The target is the two-component system alkaline phosphatase synthesis response regulator PhoP from Mucilaginibacter, possibly a single domain of it.

Target sequence: MKTALIIEDDKDTLDILGYIVNDIGLKNVNSRTILTTHEIYELSPHIILLDHFLNMKLGDNLCLKIKSDPAIKHIPVIMLSTHLNIEVIAKKSLADTYLAKPFDIGDLTGLINTFII

Starting antibody Fv, numbered sequentially along each chain: VH: QVQLVQSGGGVVQPRRSLRLSCAASGFTISSYSMHWVRQAPGKGLEWVAVIYSNRGTKYYADSVKGRFTVSRDNSKNTLYLQMNSLRAEDTSVYYCARLPTLKVGPKPPKKQTDTWGQGTLVTVSS VL: QPVLTQPPSASGSPGQRVTISCSGSSSNFIILGVNWYQQLPGTAPKLLIYSNNQRASGVPDRFSGSKSGTSASLAISGLQSEDEAVYYCAAAILGGLITFVFGGGTKLTVL

Backbone model:
């Protein structure tokens, strides 16, 4: 079974995202805090949903670290954010794509499916 | 003024096809999630299909999956429902609607509203 | 397919408060939020409440919504004769695919 790593500091949003990925057949791995690239390597998720503004600023930095690491840069990263400039931020962070919050559940599931088979 | 005007209904034999149209004015349909909802005579509401705004992802009720297709033509600002292999149980008034969908993230800054078409009767009878 | 259960009817006198319930058949399938719609005879439905408790544009304060667990409620205070209608709850349901479901509807009679 494929896994999705979800990094989101808002508990309610994290729980909802977990239900969404489970509904489309992925096992969720939820985190309310930033993970190290080593922890991500050990998890080896098939996709990462990453909140851009975790604990006041670290999401785009993590995405860049992931995409700079030869062992894990292949993992698709979808950045989620309320930031008006999320498209620019996602490009600079080398994210595979992004969704602006608030977003429709169907847009997220449709987007995840483009990366998972 | 925001409006949805429907067309394309009528009486049709089983296993035949029909296309419903829903023309939008006062807003751009590609900017909103658009729905089809039906109501059989004397019965409650049944959701039929949705096409989402950002990616155009489509979902269908199990009762119509594989037979119905939702689509939109952005140049005509029009939503469609293609109904194939029609059955007697598809007899209903069909509504197109712009509805607030469940969203992930902060609440929208403005109060939401809905817009419904006037309804189009489809009767499937042999 | 999952269902949303509503009482088939409800009634109240003018000025009273009426509550209409909506419950899921299992677990967390309505955790994503509940909408409420009013349908007057011979008309298309109209949104009253979205996201559990948010009033739609133009909806008076006497309409309110709430959700607890797998159950939701629409409350109408200061009941008026024009409130006589059928009320539907609706939710997005997670059960292998995202689906949208309406409850069976509650016919409200104003006495």
């Amino acid at each position: 079974m494929k896994t999705a790593l979800i990094i989101e500091d808002d508990k309610d949003t994290l729980d909802i995202l977990g239900y969404i990925v489970n509904d489309i057949g992925l096992k969720n791995v939820n985190s309310r805090t930033i993970l190290t690239t080593h922890e991500i390597y050990e998890l080896s998720p098939h996709i990462i949903l990453l909140d851009h503004f975790l604990n006041m600023k670290l999401g785009d930095n993590l995405c860049l670290k992931i995409k700079s690491d030869p062992a894990i840069k292949h993992i698709p990263v979808i950045m989620l954010s309320t930031h008006l400039n999320i498209e620019v931020i996602a490009k600079k962070s080398l994210a595979d794509t992004y969704l602006a919050k608030p977003f429709d559940i169907g847009d997220l599931t449709g987007l995840i499916n483009t990366f998972i088979i | 003024q925001v409006q949805l005007v429907q067309s394309g209904g009528g009486v049709v034999q089983p296993r035949r096809s029909l296309r419903l149209s829903c023309a939008a004015s006062g807003f751009t349909i590609s900017s909103y999630s658009m729905h089809w909802v039906r109501q059989a005579p004397g019965k409650g509401l049944e959701w039929v299909a949705v096409i989402y705004s950002n990616r155009g992802t489509k979902y269908y009720a199990d009762s119509v999956k594989g037979r119905f297709t939702v689509s939109r033509d952005n140049s005509k600002n029009t939503l469609y429902l293609q109904m194939n292999s029609l059955r007697a149980e598809d007899t209903s008034v069909y509504y197109c609607a712009r509805l607030p969908t469940l969203k992930v993230g902060p609440k929208p800054p403005k109060k939401q509203t809905d817009t419904w078409g006037q309804g189009t009767l489809v009767t499937v009878s042999s | 397919q999952p269902v949303l259960t509503q009482p088939p009817s409800a009634s109240g006198s003018p000025g009273q408060r009426v509550t209409i319930s909506c419950s899921g058949s299992s677990s967390n399938f309505i955790i994503l939020g509940v909408n409420w719609y009013q349908q007057l005879p011979g008309t298309a439905p109209k949104l009253l409440i979205y996201s559990n408790n948010q009033r739609a544009s133009g909806v008076p304060d006497r309409f309110s919504g709430s959700k607890s667990g797998t159950s939701a409620s629409l409350a109408i205070s200061g009941l008026q004769s024009e409130d006589e209608a059928v009320y539907y709850c609706a939710a997005a349901i997670l059960g292998g695919l995202i689906t949208f479901v309406f409850g069976g509807g509650t016919k409200l009679t104003v006495l």

Every structure here is modeled, and every verdict on binding is a prediction drawn from the modeled interface, not a measurement.

What does light-chain I98V, in CDR-L3, do to the starting design? It is predicted to be advantageous, and this mutant becomes the running best. Isoleucine rests against target I105, while the smaller valine also meets G106 and T109, perhaps because the loop settles differently. Heavy-chain T57 gains hydrogen bonds to target D107, although heavy-chain Y59 loses its bond to target T109.

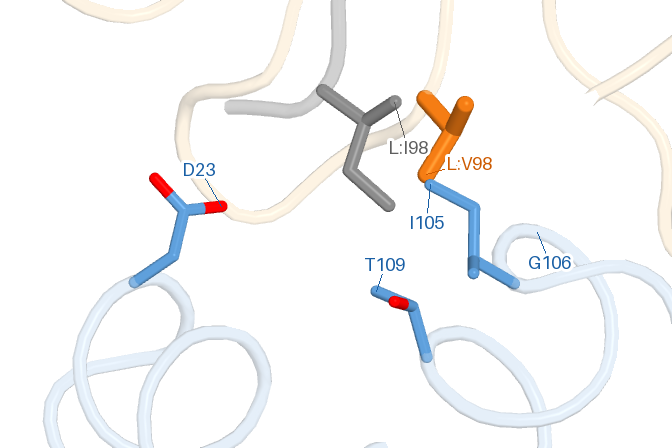
Light-chain I98V is shown with the old side chain in gray, the new one in orange, and target D23, I105, G106 and T109 in blue. In every panel, a dashed line is a polar contact in that particular model; the text goes by what most predictions agree on, which may be fewer bonds.

How do heavy-chain R55E, in CDR-H2, and L102Y, in CDR-H3, fare together? The prediction is advantageous, so both join the running best. Glutamate gives up arginine's hydrogen bonds to target T97 and D107 and only grazes G110 and L111. Tyrosine loses leucine's backbone bond to target I105 but lies against both I105 and I16. A broad ring plausibly suits these hydrophobic helix residues, though neither substitution can be credited alone.

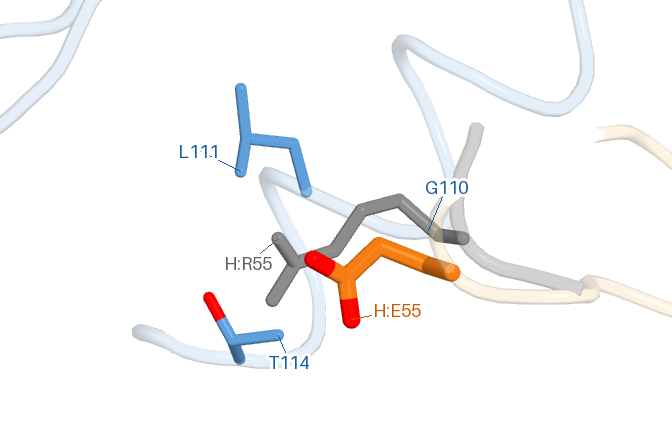
Heavy-chain R55E appears near target G110, L111 and T114, with the old binder overlaid on the new pose.

What follows from heavy-chain Y52R, in CDR-H2? This mutant is predicted to be severely damaging and is set aside. Tyrosine covers target D104 and G106, whereas arginine merely brushes I105, and heavy-chain S33, T57 and Y59 lose hydrogen bonds to the target. A flat ring can lie close to an exposed glycine, and that fit seems to matter more than a positive charge near the aspartate.

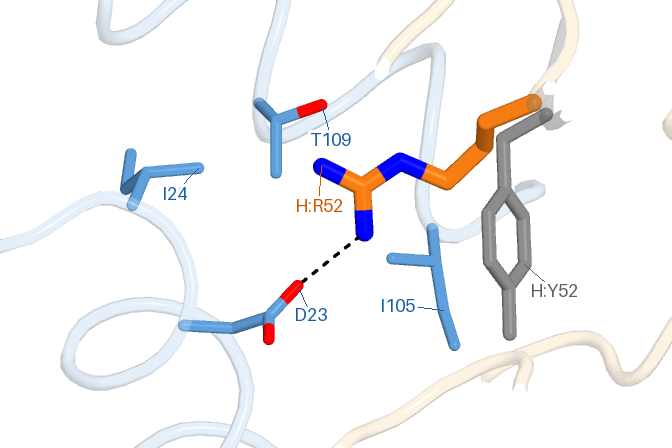
Heavy-chain Y52R is drawn with target D23, I24, I105 and T109, the old binder superposed on the new pose.

What is the effect of light-chain L97W, in CDR-L3? A strongly damaging one is predicted, leaving the running best unchanged. Leucine has only slight contact with target D23, and tryptophan makes a backbone hydrogen bond to it. That apparent gain does not explain the outcome; the bulky ring may be hard for the loop to accommodate.

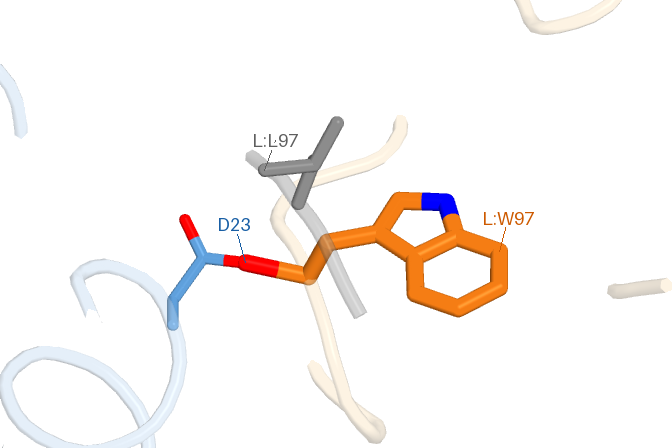
Light-chain L97W is shown beside target D23.

How does CDR-H2 respond to heavy-chain S53R with T57E? The pair is predicted to be highly damaging and is dropped. Serine only skims target D107, while arginine forms salt bridges with D104 and D107. Glutamate trades threonine's hold on target G106 for contact with T109 and G110 and a hydrogen bond to N113. However, heavy-chain N54 loses a bond to target D107, and heavy-chain Y102 leaves target I16 and I105. The new polar contacts may come at the cost of hydrophobic fit.

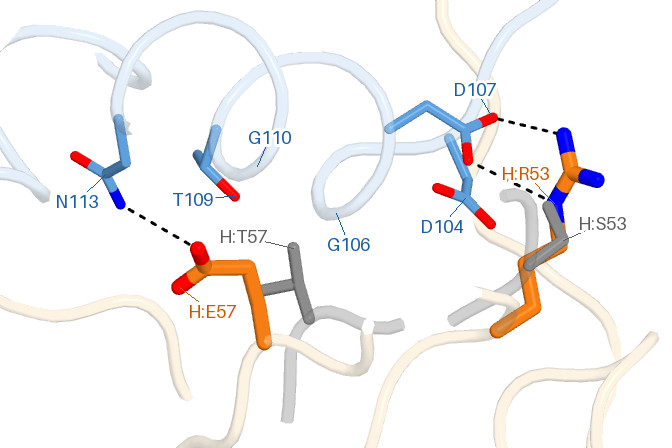
Heavy-chain S53R and T57E are shown with target D104, G106, D107, T109, G110 and N113.

What happens with heavy-chain G105R, in CDR-H3, plus light-chain L97D? The predicted result is severely damaging, and neither is kept. Beforehand, the glycine lightly touches target K101 and P102, and the leucine target D23. The mutant cannot be placed reliably on the target, so its contacts are unknown. Lost glycine flexibility, or like charges brought near target K101 and D23, could be responsible.

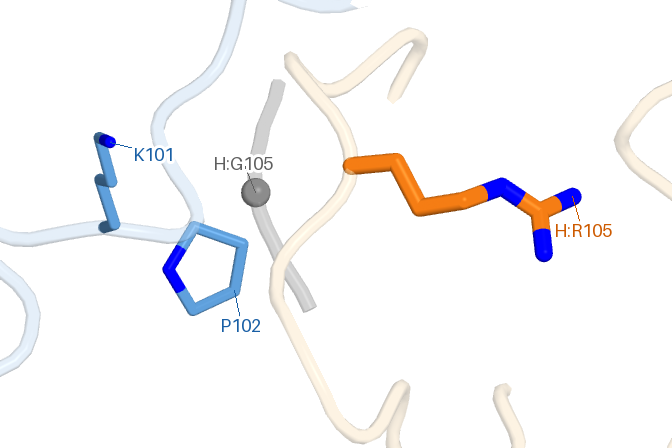
Heavy-chain G105R is drawn with target K101 and P102.

Where does heavy-chain P106Y, in CDR-H3, lead? It is predicted to be very damaging, so proline stays. Proline sits against T82 in a target loop, while tyrosine finds no lasting contact. Proline also restricts the backbone, which may help hold this long binder loop in shape.

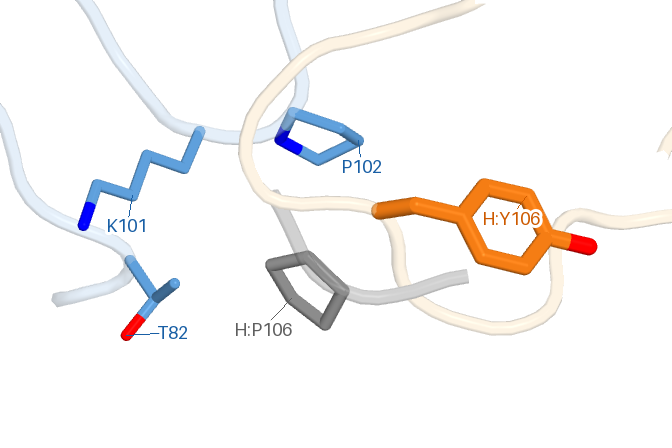
Heavy-chain P106Y appears with target T82, K101 and P102.

What comes of heavy-chain P100V, in CDR-H3, with light-chain V98I? This mutant is predicted to be advantageous and takes over as the running best. Neither proline nor valine touches the target consistently, so any effect there is probably indirect. The restored isoleucine keeps target I105 and adds D23. Light-chain L94 gains target I20, and heavy-chain S53 and N54 gain backbone bonds to target D107, while some other hydrogen bonds to D104 and D107 disappear. Since I98V helps earlier, either the preference there depends on context or P100V outweighs the reversal.

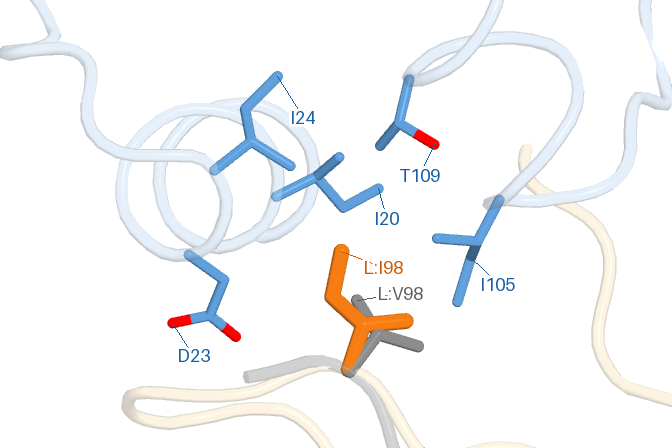
Light-chain V98I is shown with target I20, D23, I24, I105 and T109.

How does CDR-H3 take heavy-chain K103Q with V104L? The two are predicted to be strongly damaging and are not retained. Glutamine keeps lysine's contacts with target P102, F103 and D104 and adds a hydrogen bond to D104. Leucine preserves valine's backbone bond to target F103 and extends to T13, I16 and L17. Yet heavy-chain Y102 loses target I16, and light-chain L94 loses target I20. Leucine may crowd its neighbors, or the missing positive charge may matter.

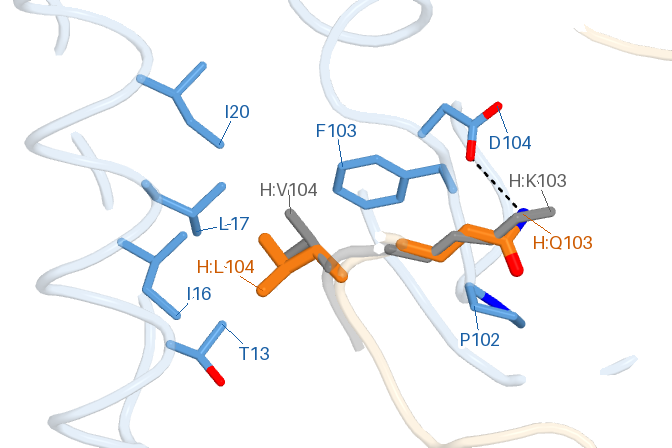
Heavy-chain K103Q and V104L are drawn with target T13, I16, L17, I20, P102, F103 and D104.

What if heavy-chain K103Q is paired with heavy-chain Y102L instead? The prediction is severely damaging, and the running best stands. Leucine holds target I105 but misses the I16 that tyrosine reaches. Glutamine retains target P102 and F103 but lacks lysine's contact with D104. Heavy-chain S33 and T101 regain hydrogen bonds to target D104, apparently too little compensation.

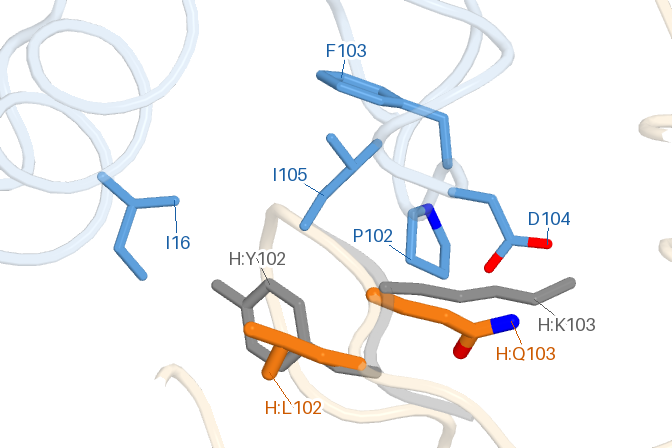
Heavy-chain Y102L and K103Q appear with target I16, P102, F103, D104 and I105.

How do heavy-chain Y59R, in CDR-H2, and light-chain L94S, in CDR-L3, perform? They are predicted to be damaging, and both are discarded. Arginine loses tyrosine's hydrogen bond to target T109. Leucine nestles against target Y19 and I20, whereas serine hardly reaches Y19, and light-chain G95 and G96 lose their backbone bonds to target D23. A small polar residue probably covers this hydrophobic patch poorly, though either substitution could carry the cost.

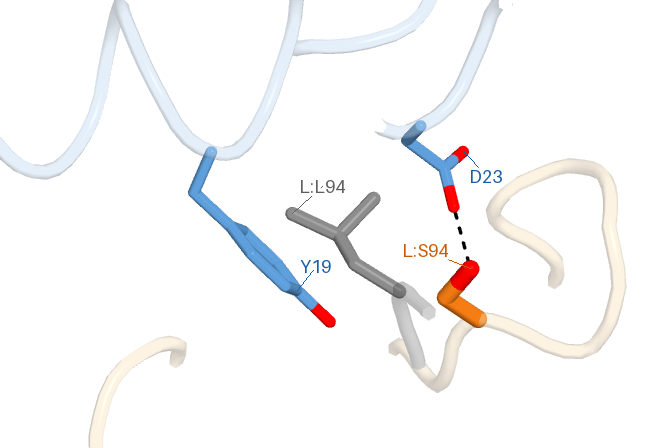
Light-chain L94S is shown with target Y19 and D23, the old binder overlaid on the new pose.

What about heavy-chain N54Y, in CDR-H2, with light-chain L97I? This mutant is predicted to be tolerated, with little change, and does not replace the running best. Tyrosine keeps asparagine's backbone bond to target D107 and adds contact with L99 on a target strand. Isoleucine loses the backbone bond that leucine now makes to target D23. The effects may cancel, or both may be small.

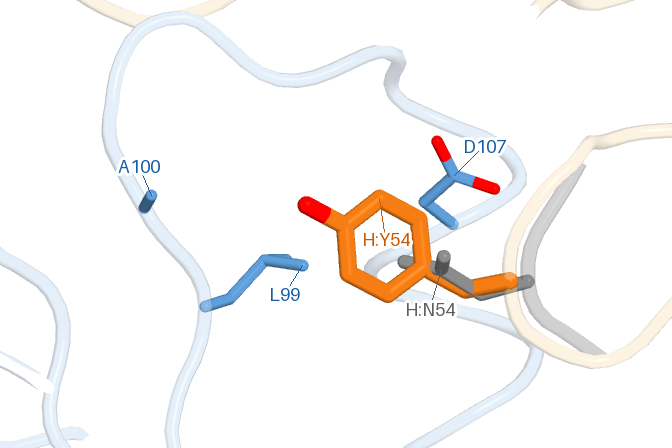
Heavy-chain N54Y is drawn with target L99, A100 and D107.

What results from heavy-chain E55I with Y102L? A damaging effect is predicted, so the running best is unchanged. Glutamate in the running best lies along target G110, L111 and T114, and isoleucine keeps G110 and L111 only. Leucine gives up tyrosine's contacts with target I16 and I105 and just brushes D104, while light-chain I30 loses target Y19. Reduced coverage of both helices is a plausible cause.

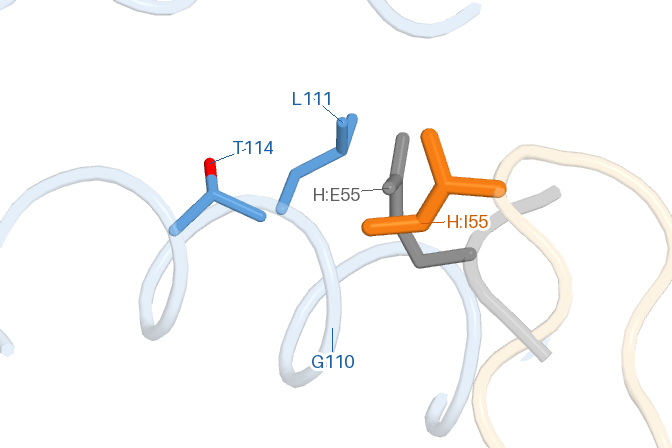
Heavy-chain E55I appears with target G110, L111 and T114.

How does heavy-chain T57V fare alongside K103L? The combination is predicted to be highly damaging and is rejected. Valine meets target G110 just as threonine does. Leucine keeps target P102 and D104 but loses F103, and cannot offer lysine's charge to the aspartate. In CDR-H2, heavy-chain N54 also lets go of target D107, and heavy-chain E55 of target G110, so the loss may be spread across both loops.

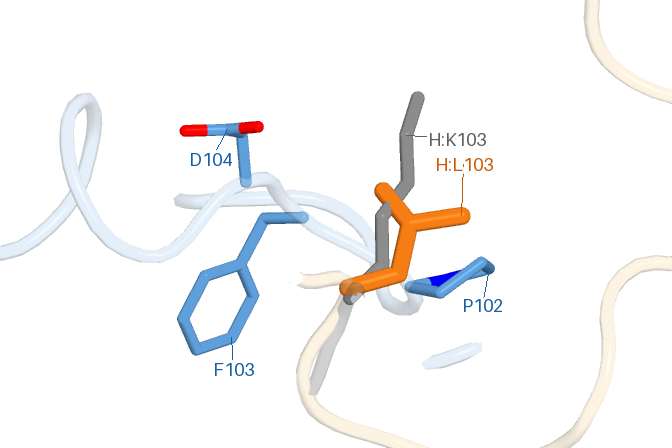
Heavy-chain K103L is shown with target P102, F103 and D104.

What do heavy-chain S33D, in CDR-H1, and Y102F do? Together they are predicted to be severely damaging, and neither is carried forward. Serine only grazes target D104, while aspartate puts a negative charge close to both D104 and D107. Phenylalanine loses tyrosine's snug contact with target I16 and I105. Heavy-chain K103 gains a salt bridge to target D104, but heavy-chain S53 and N54 lose their bonds to target D107. Repulsion is a likely contributor, so the missing hydroxyl cannot be singled out.

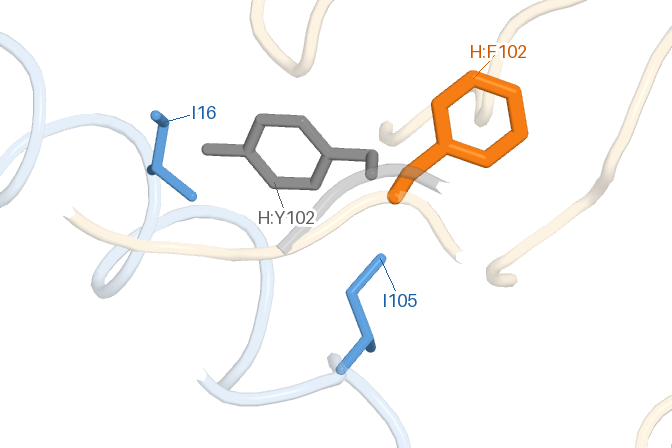
Heavy-chain Y102F is drawn with target I16 and I105.

The best design overall carries heavy-chain R55E, P100V and L102Y, with light-chain I98 back as it began. It is predicted to be strongly advantageous relative to the start, and its interface is modeled with confidence.

Final sequence: VH: QVQLVQSGGGVVQPRRSLRLSCAASGFTISSYSMHWVRQAPGKGLEWVAVIYSNEGTKYYADSVKGRFTVSRDNSKNTLYLQMNSLRAEDTSVYYCARLVTYKVGPKPPKKQTDTWGQGTLVTVSS VL: QPVLTQPPSASGSPGQRVTISCSGSSSNFIILGVNWYQQLPGTAPKLLIYSNNQRASGVPDRFSGSKSGTSASLAISGLQSEDEAVYYCAAAILGGLITFVFGGGTKLTVL

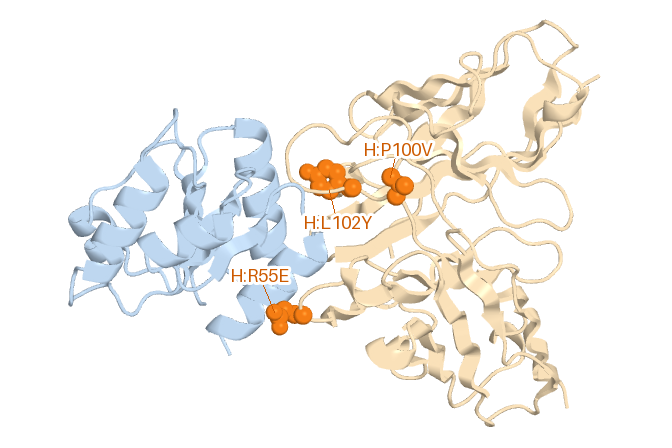
The whole final complex shows the target in pale blue, the binder in pale orange, and side chains that differ from the start as orange spheres.

The predictions favor a binder that covers the target's hydrophobic helix surfaces: heavy-chain Y102 across target I16 and I105, light-chain L94 against target Y19 and I20, and an aliphatic light-chain residue 98 beside target I105. Along the target's loops, they favor heavy-chain K103 over target P102 to D104, a compact heavy-chain V104 bonded to the backbone of target F103, and heavy-chain P106 at target T82. Every mutant that replaces heavy-chain Y102 or K103 is predicted to be damaging, though always with a second substitution.

Near the target's acidic residues, close fit and neutral hydrogen bonds are favored: the heavy-chain Y52 ring over target D104 and G106, heavy-chain S53 and N54 at target D107, and the backbone of light-chain G95 to L97 around target D23. Heavy-chain E55 and Y59 extend the contact along the target helix from T109 to T114.

The clearest substitutions to avoid, each tested alone, are heavy-chain Y52R, heavy-chain P106Y and light-chain L97W. Paired substitutions also argue against placing acids beside the target's aspartates, and against pursuing salt bridges or extra bulk at the expense of existing hydrophobic contacts.